Engineer: The starting design is a nanobody against a VOC family protein from Actinomycetes, possibly just one domain of it.

Target: MMTVSVRYIVDDARVAAAFYRDHLGFRVRMEAGAGFAMLDRDDLRLLLNAPGAGGAGQGDGRRPPEPGGWNRIQLEVDDVAAARARLAEAGVELRSPVLHGNAGSQVLVADPSGNLVELFERATT

Starting nanobody: DVQLVESGGGLVQPGGSLRLSCAASGRTSSIVTNGWFRQAPGKAREFVVAIDYDGFSYDAVSLEGRFTISRDNAKNTVYLQINSLRPEDTAVYYCASVVEEEVIRIDELGTYDYWGQGTLVTVSS

Folding the sequences together gives this model.
């Protein structure tokens, strides 16, 4: 079965790779300077790509790709409040309080380039 | 313990296409990444593209997606498809391989354990 990959545009792939490795439990598999890194965590492959790096960094030919936006990967955690507190202590930029919904609770955090990552705790059933 | 032999170089017209081959022999099961590099007259050898054993690939920014790597594991052969050829693509093209690394810095010459002798591509006006 083929692995699903998500590509995040980042300002510097080496800096971003360290962030995902150090704070979000990813392993770094491959790097190409500041231009590219490939990480994995469980069954998720995360591709960190600088604007202009490789074919994937070319955008649509008119505008370079850029980080940001509201689309995000969701990482399930056992205790989102504890994860939020740990990340706050580590100086990670928090983009929300713990938000509660019917399916569970979430926190948004930002990587060094301003991309969102969602930490999600399922509601008990 | 790995031998790599490139073929497929030659003279092509601008705008044309060419496919290079890199045949591997010896202890090929230990290869975790294959790469292509090139060296234009008077220039340093530079990274073109690499592919890991899972099929993920990354190409150099300056090549604007014109270079595609693929691999046929049954034949122990790696290919480089070069499209929309330009005079500045004139170079000796080298294939290279990496064995057994935890983190692979695919754009660094020192990462690669084995190298072929190279095949010349000449793009004429």
């Amino acid at each position: 079965m083929m692995t699903v990959s998500v590509r995040y545009i980042v300002d510097d792939a080496r800096v971003a790779a360290a962030f995902y490795r150090d704070h979000l439990g990813f392993r770094v598999r491959m790097e190409a300077g500041a231009g590219f890194a490939m990480l994995d965590r469980d069954d998720l492959r995360l591709l960190l790509n600088a604007p202009g790096a490789g074919g994937a960094g070319q955008g649509d030919g008119r505008r370079p790709p850029e980080p940001g936006g509201w689309n995000r990967i969701q990482l399930e955690v056992d205790d989102v409040a504890a994860a939020r507190a740990r990340l706050a202590e580590a100086g990670v930029e928090l983009r929300s309080p713990v938000l509660h919904g019917n399916a569970g609770s979430q926190v948004l955090v930002a990587d060094p380039s301003g991309n969102l990552v969602e930490l999600f705790e399922r509601a008990t059933t | 313990d790995v031998q790599l032999v490139e073929s497929g170089g030659g003279l092509v017209q601008p705008g044309g296409s060419l496919r290079l081959s890199c045949a591997a022999s010896g202890r090929t099961s230990s290869i975790v990444t294959n790469g292509w590099f090139r060296q234009a007259p008077g220039k340093a050898r530079e990274f073109v593209v690499a592919i890991d054993y899972d099929g993920f690939s990354y190409d150099a920014v300056s090549l604007e997606g014109r270079f595609t790597i693929s691999r046929d594991n049954a034949k122990n052969t790696v290919y480089l498809q070069i499209n929309s050829l330009r005079p500045e693509d004139t170079a000796v093209y080298y294939c290279a391989s990496v064995v057994e690394e935890e983190v692979i810095r695919i754009d660094e010459l020192g990462t690669y354990d084995y190298w072929g002798q190279g095949t010349l591509v000449t793009v004429s006006s």

How does it sit?

Analyst: Every structure and binding effect here is a prediction, with no experiment behind it. Numbering runs sequentially along each chain, not by an antibody scheme.

In CDR2, D52, F56 and Y58 cover a largely nonpolar target patch of M30, A32, F36, M38 and L47, while D54 forms a salt bridge with target R45. Binder D59 and framework V61 meet the target's G52 to G55 stretch. In CDR3, I104 and I106 hydrogen bond, backbone to backbone, with target strand residue E31. Binder R105 pairs with E31's charge, though it also lies near target R14.

Engineer: The first variant is D52E/Y58R. D52 rests on target M30, and Y58 on target A32, F36 and A53. Is the target predicted to be bound less tightly?

Analyst: Yes, less tightly, and the nanobody has no reliable placement. Trading an aromatic ring for a flexible, charged arginine probably suits this nonpolar patch poorly, but the longer acid at 52 may share the blame. The starting design remains the working design.

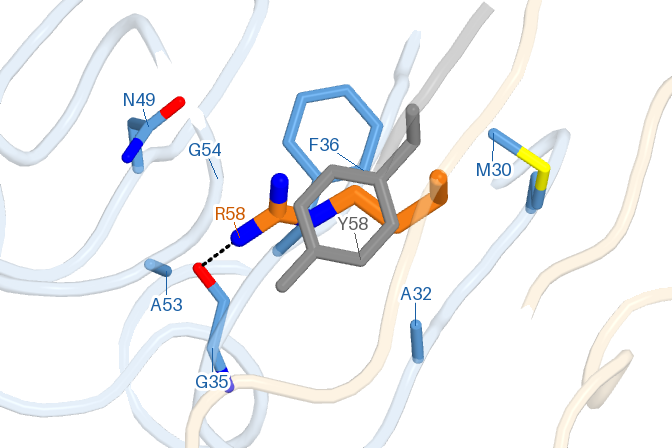
Y58R is shown near target A32, F36 and A53, with the old side chain gray, the new one orange and target residues blue. Each close-up shows one of several predicted models, with close polar atoms joined by dashes; some don't hold up in repeat predictions, and the text doesn't count them.

Engineer: D107 in CDR3 touches target A32. How would D107Y change the interaction?

Analyst: It is predicted to weaken it, so the edit is dropped. No dependable pose emerges, which leaves no contacts to explain why tyrosine fares poorly here.

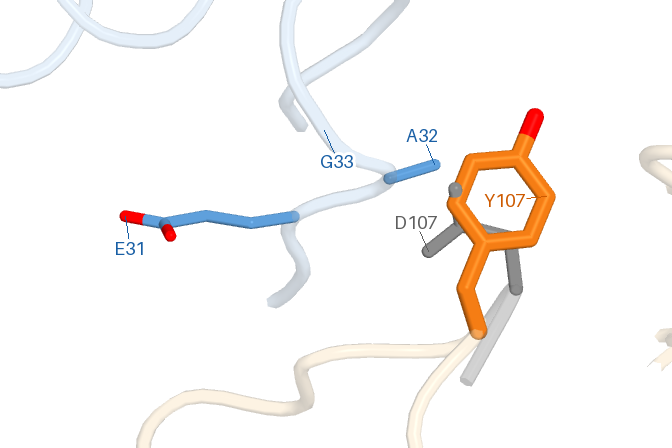
D107Y is shown beside target E31, A32 and G33.

Engineer: Next is V32D/I106L. V32 in CDR1 has no lasting contact, while I106 lies against target M30 and A32 and bonds to E31's backbone. Gain, loss or neutral?

Analyst: A predicted gain, and it becomes the working design. Binder D32 just grazes target R29. L106 keeps M30 and the backbone bond, but both it and binder D107 lose touch with target A32, while binder V103 picks up target V28. The acid may enjoy the nearby positive charge, or leucine may let CDR3 settle better along the strand. Neither edit can be credited alone.

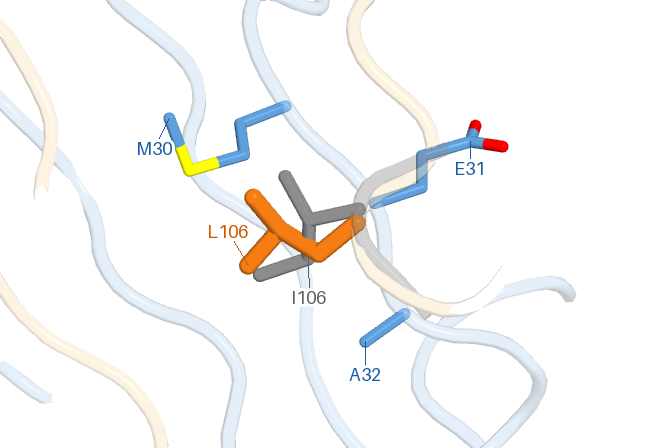
I106L is shown with target M30, E31 and A32.

Engineer: That leucine has target M30 against its side chain and E31 bonded to its backbone. With L106T, do we expect looser binding?

Analyst: Yes, much looser, with no trustworthy pose. Threonine is shorter and more polar, so it probably covers the methionine poorly, and the backbone pairing may depend on that support. L106 stays.

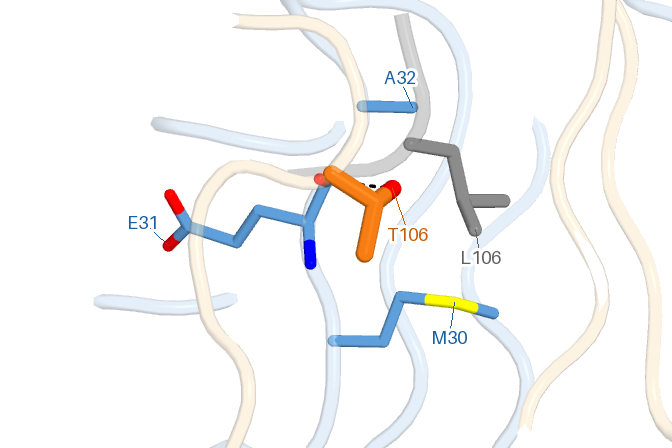
L106T is shown against target residues M30 to A32.

Engineer: In the working design, Y58 contacts target A32, F36 and G54. I104 touches target M30 and makes backbone bonds to R29 and E31. What would Y58N/I104L do?

Analyst: It would weaken the modelled interaction, so neither edit is kept. The pose shifts. N58 retains A32 and F36 but not G54. L104 moves onto target V28 and keeps the E31 bond, losing R29 and M30.

Binder F47 and D107 now reach target A32, and D59 bonds to the backbone of target G54. But binder F56 leaves target F36, and V103 leaves target V28 and E31. The new contacts apparently don't make up for poorer aromatic packing and strand pairing.

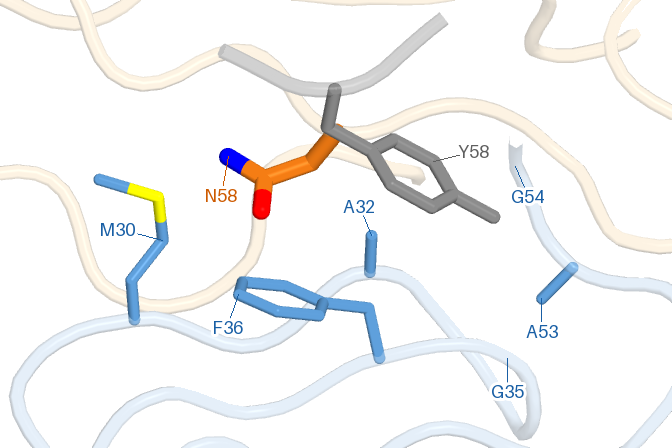
Y58N is shown among target A32, F36, A53 and G54.

Engineer: Y53 in CDR2 has no regular target partner, and E102 in CDR3 only brushes target V28 and R29. How do you label Y53W/E102D?

Analyst: As a predicted loss, so both are set aside. The pose becomes uncertain. A bulkier ring could disturb CDR2, or a shorter acid could sit less favorably near R29, but such faint original contacts explain little.

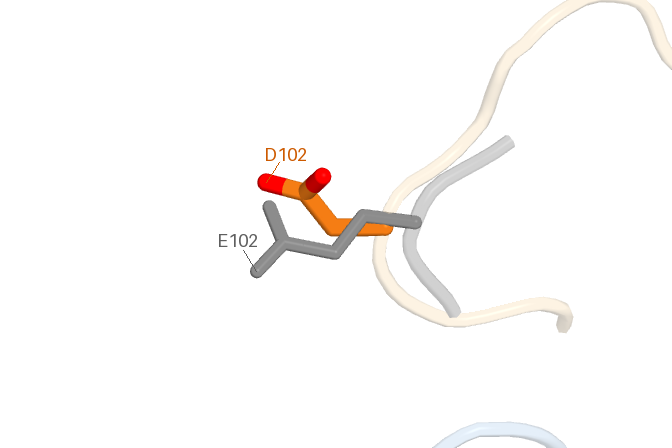
E102D is shown with no target residue near enough to be drawn.

Engineer: D52 still leans on target M30. Does D52Y loosen the predicted hold?

Analyst: No, it tightens it, and Y52 joins the working design. The tyrosine keeps M30 and also reaches target M38. Methionines pack well against aromatic rings, so the likely benefit is replacing a charge on a greasy surface with a ring that spans both side chains. As a lone edit, it earns the credit.

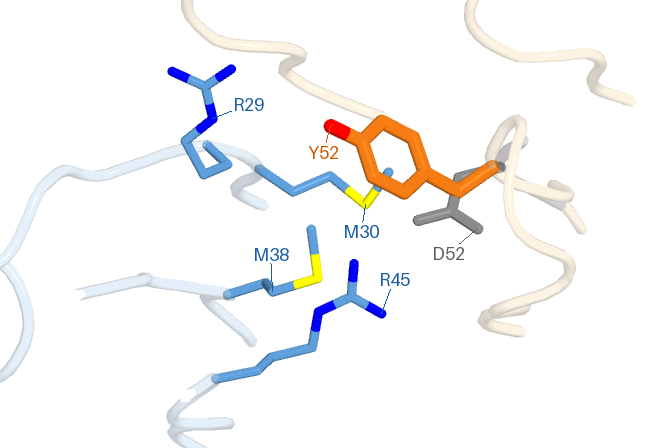
D52Y is shown with target R29, M30, M38 and R45.

Engineer: L106 holds its M30 contact and E31 backbone bond on the target, and D107 is now back against target A32. How would L106W/D107A affect things?

Analyst: It would greatly weaken predicted binding, leaving no credible pose, and the working design stands. Tryptophan may be too large for the space beside M30. Together with the threonine result, that suggests 106 needs a medium aliphatic side chain, though the alanine at 107 could also contribute.

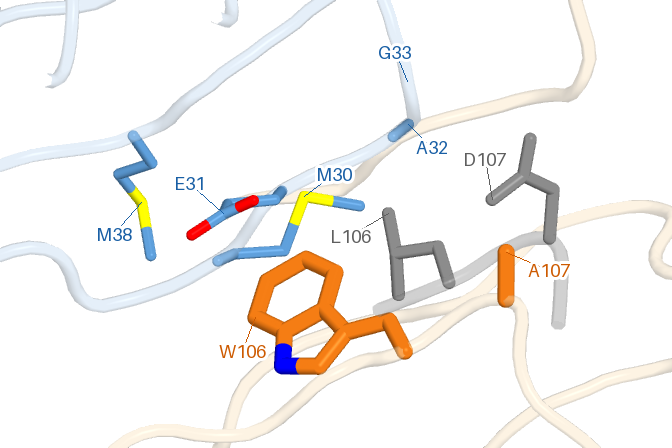
L106W/D107A is shown near target M30, E31, A32, G33 and M38.

Engineer: D54 makes the salt bridge to target R45, and V103 sits against target V28 and E31. Is D54S/V103L a gain, a loss or neutral?

Analyst: A large predicted loss, and it is discarded. The complex has no well-defined arrangement. Serine cannot supply the charge that pairs with R45, and leucine lacks the beta branching that favors an extended backbone. Either or both could be responsible.

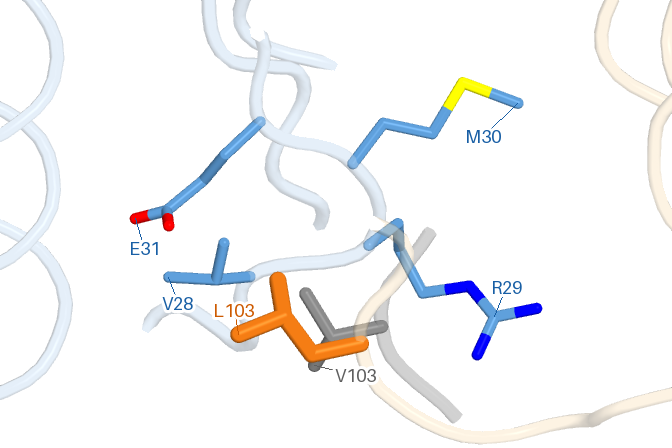
V103L is shown alongside target residues V28 to E31.

Engineer: Now D59E/I104V. D59 skims target G54 and G55, and I104 has its backbone bonds to target R29 and E31. Will the target be held less tightly?

Analyst: Yes, by the prediction, so D59 and I104 stay. V104 preserves the backbone bonds, and E59 skims only G54. The contacts change too little to explain the result, although the smaller valine may shield the paired backbones less well.

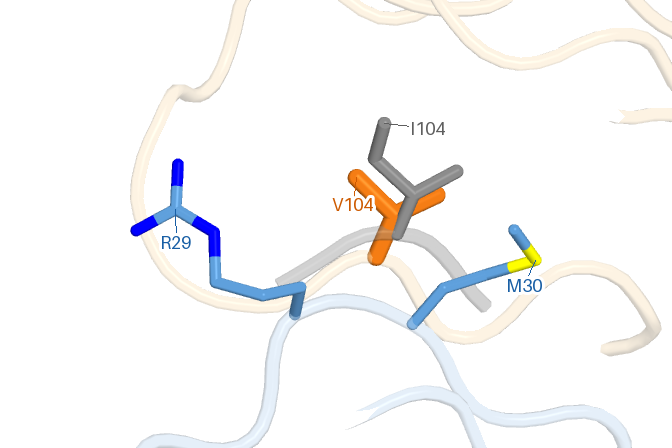
I104V is shown next to target R29 and M30.

Engineer: S57 in CDR2 makes no consistent contact, and D107 touches target A32. How would S57V/D107F change the interaction?

Analyst: It is expected to strengthen it, and both edits enter the working design. F107 lies over target A32 and G33, small residues that leave room for a flat ring. V57 still has no steady partner, but could help by favoring a strand shape in CDR2, so the credit can't be assigned. Tyrosine at 107 fared worse earlier, so a ring alone is no guarantee. Its hydroxyl or the different surrounding edits might account for that.

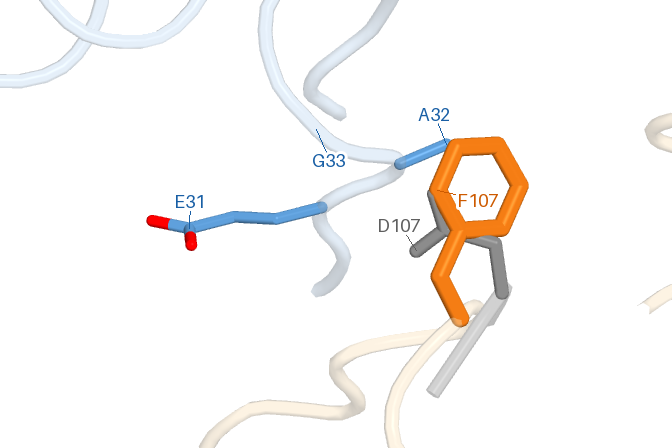
D107F is shown with target E31, A32 and G33.

Engineer: Y58 rests against target A32 and F36. What label does Y58F get?

Analyst: A large predicted loss, with no reliable docking, so the tyrosine stays. Only the hydroxyl is removed, which suggests it matters, perhaps by positioning the ring or suiting the polar edge of the patch. No hydrogen bond from it to the target is evident, so the contacts leave the cause open.

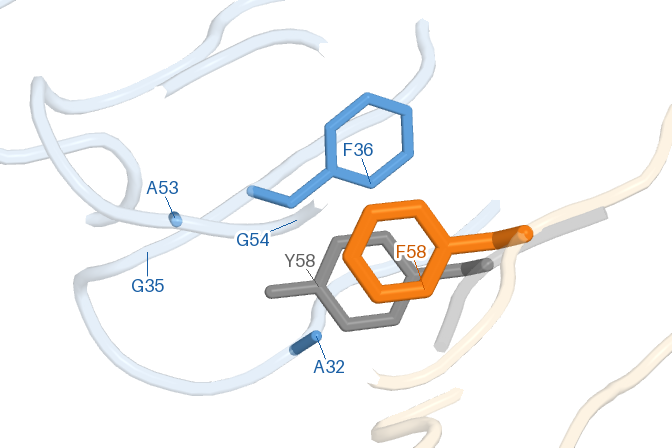
Y58F is shown near target A32, F36, A53 and G54.

Engineer: F56 lies on target F36 and L47. Should we expect weaker binding from F56D?

Analyst: Yes, far weaker, and the model cannot place the nanobody with confidence. Aspartate removes a broad nonpolar surface and would put a charge against hydrocarbon side chains, a likely double penalty. F56 is retained.

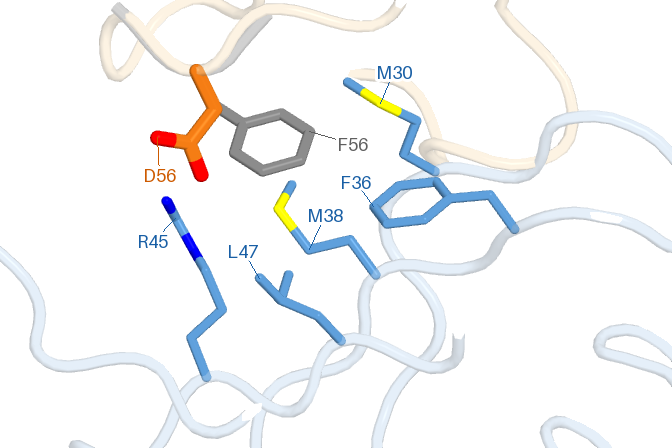
F56D is shown with the variant laid onto the earlier design's pose, near target F36, M38 and L47.

Engineer: Take Y58F/G110S. Y58 has its contacts with target A32 and F36, while G110 in CDR3 has no stable one. What happens to the interaction?

Analyst: It weakens sharply in the prediction, with no convincing pose, and the variant is dropped. Y58F alone did the same, so serine at 110 offers no rescue, and its own effect can't be read.

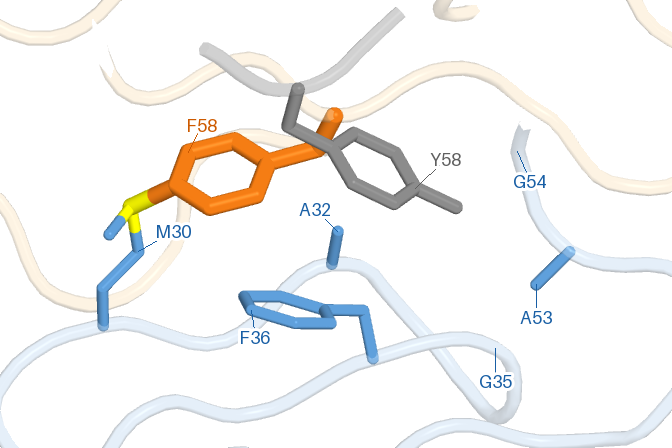
Y58F, from the variant with G110S, is shown near target M30, A32, F36 and G54.

Engineer: And N34S/Y58F? N34 in CDR1 has no persistent target contact, and Y58 sits on target A32 and F36. Gain, loss or neutral?

Analyst: A large predicted loss, again without a settled pose, so the working design is unchanged. The missing hydroxyl at 58 is probably enough to account for it, which leaves little to learn about position 34.

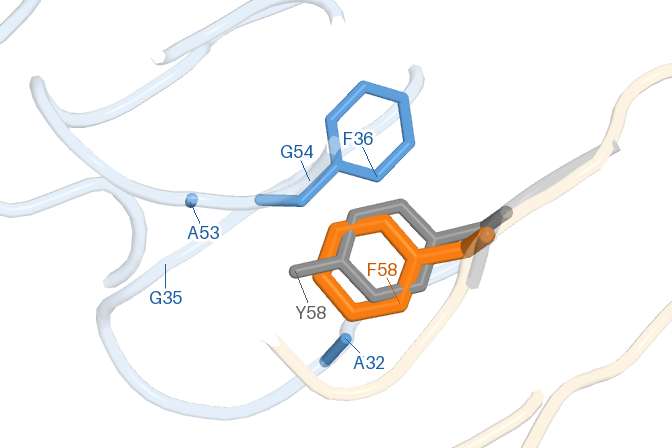
Y58F, from the variant with N34S, is shown near target A32, F36, A53 and G54.

Engineer: Which design comes out best overall?

Analyst: The one carrying V32D/D52Y/S57V/I106L/D107F. It is predicted to bind far better than the start, and its modelled interface is confident.

Final nanobody: DVQLVESGGGLVQPGGSLRLSCAASGRTSSIDTNGWFRQAPGKAREFVVAIYYDGFVYDAVSLEGRFTISRDNAKNTVYLQINSLRPEDTAVYYCASVVEEEVIRLFELGTYDYWGQGTLVTVSS

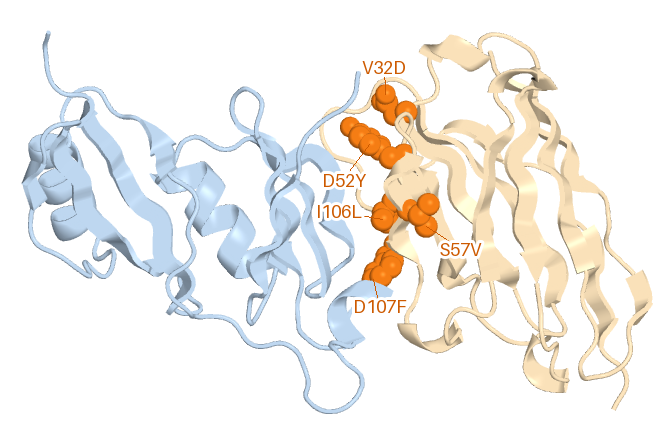
The whole final complex is shown with the target pale blue, the binder pale orange and side chains that differ from the start as orange spheres.

Engineer: What does this target want from a binder?

Analyst: The predictions favor aromatic cover from CDR2 over the nonpolar patch: Y52 on target M30 and M38, F56 on target F36 and L47, and Y58, hydroxyl included, on target A32 and F36.

They also favor a CDR3 that runs along the target's V28 to A32 strand. Binder E102, I104 and L106 supply backbone hydrogen bonds to target R29 or E31. Beta-branched V103 meets target V28, while I104 and the medium-sized L106 cover target M30. Binder F107 extends over target A32 and G33, though its benefit is seen only alongside V57, as L106's is alongside D32. Complementary charges complete the interface, with binder D54 at target R45 and binder R105 at target E31.

The clearest things to avoid are aspartate at binder position 56, phenylalanine at 58 and threonine at 106, with tyrosine at 107 also unfavorable in the starting design. Paired edits give less certain warnings against losing the ring at 58, adding bulk at 106, removing the acid at 54, or making even conservative swaps at 103 and 104.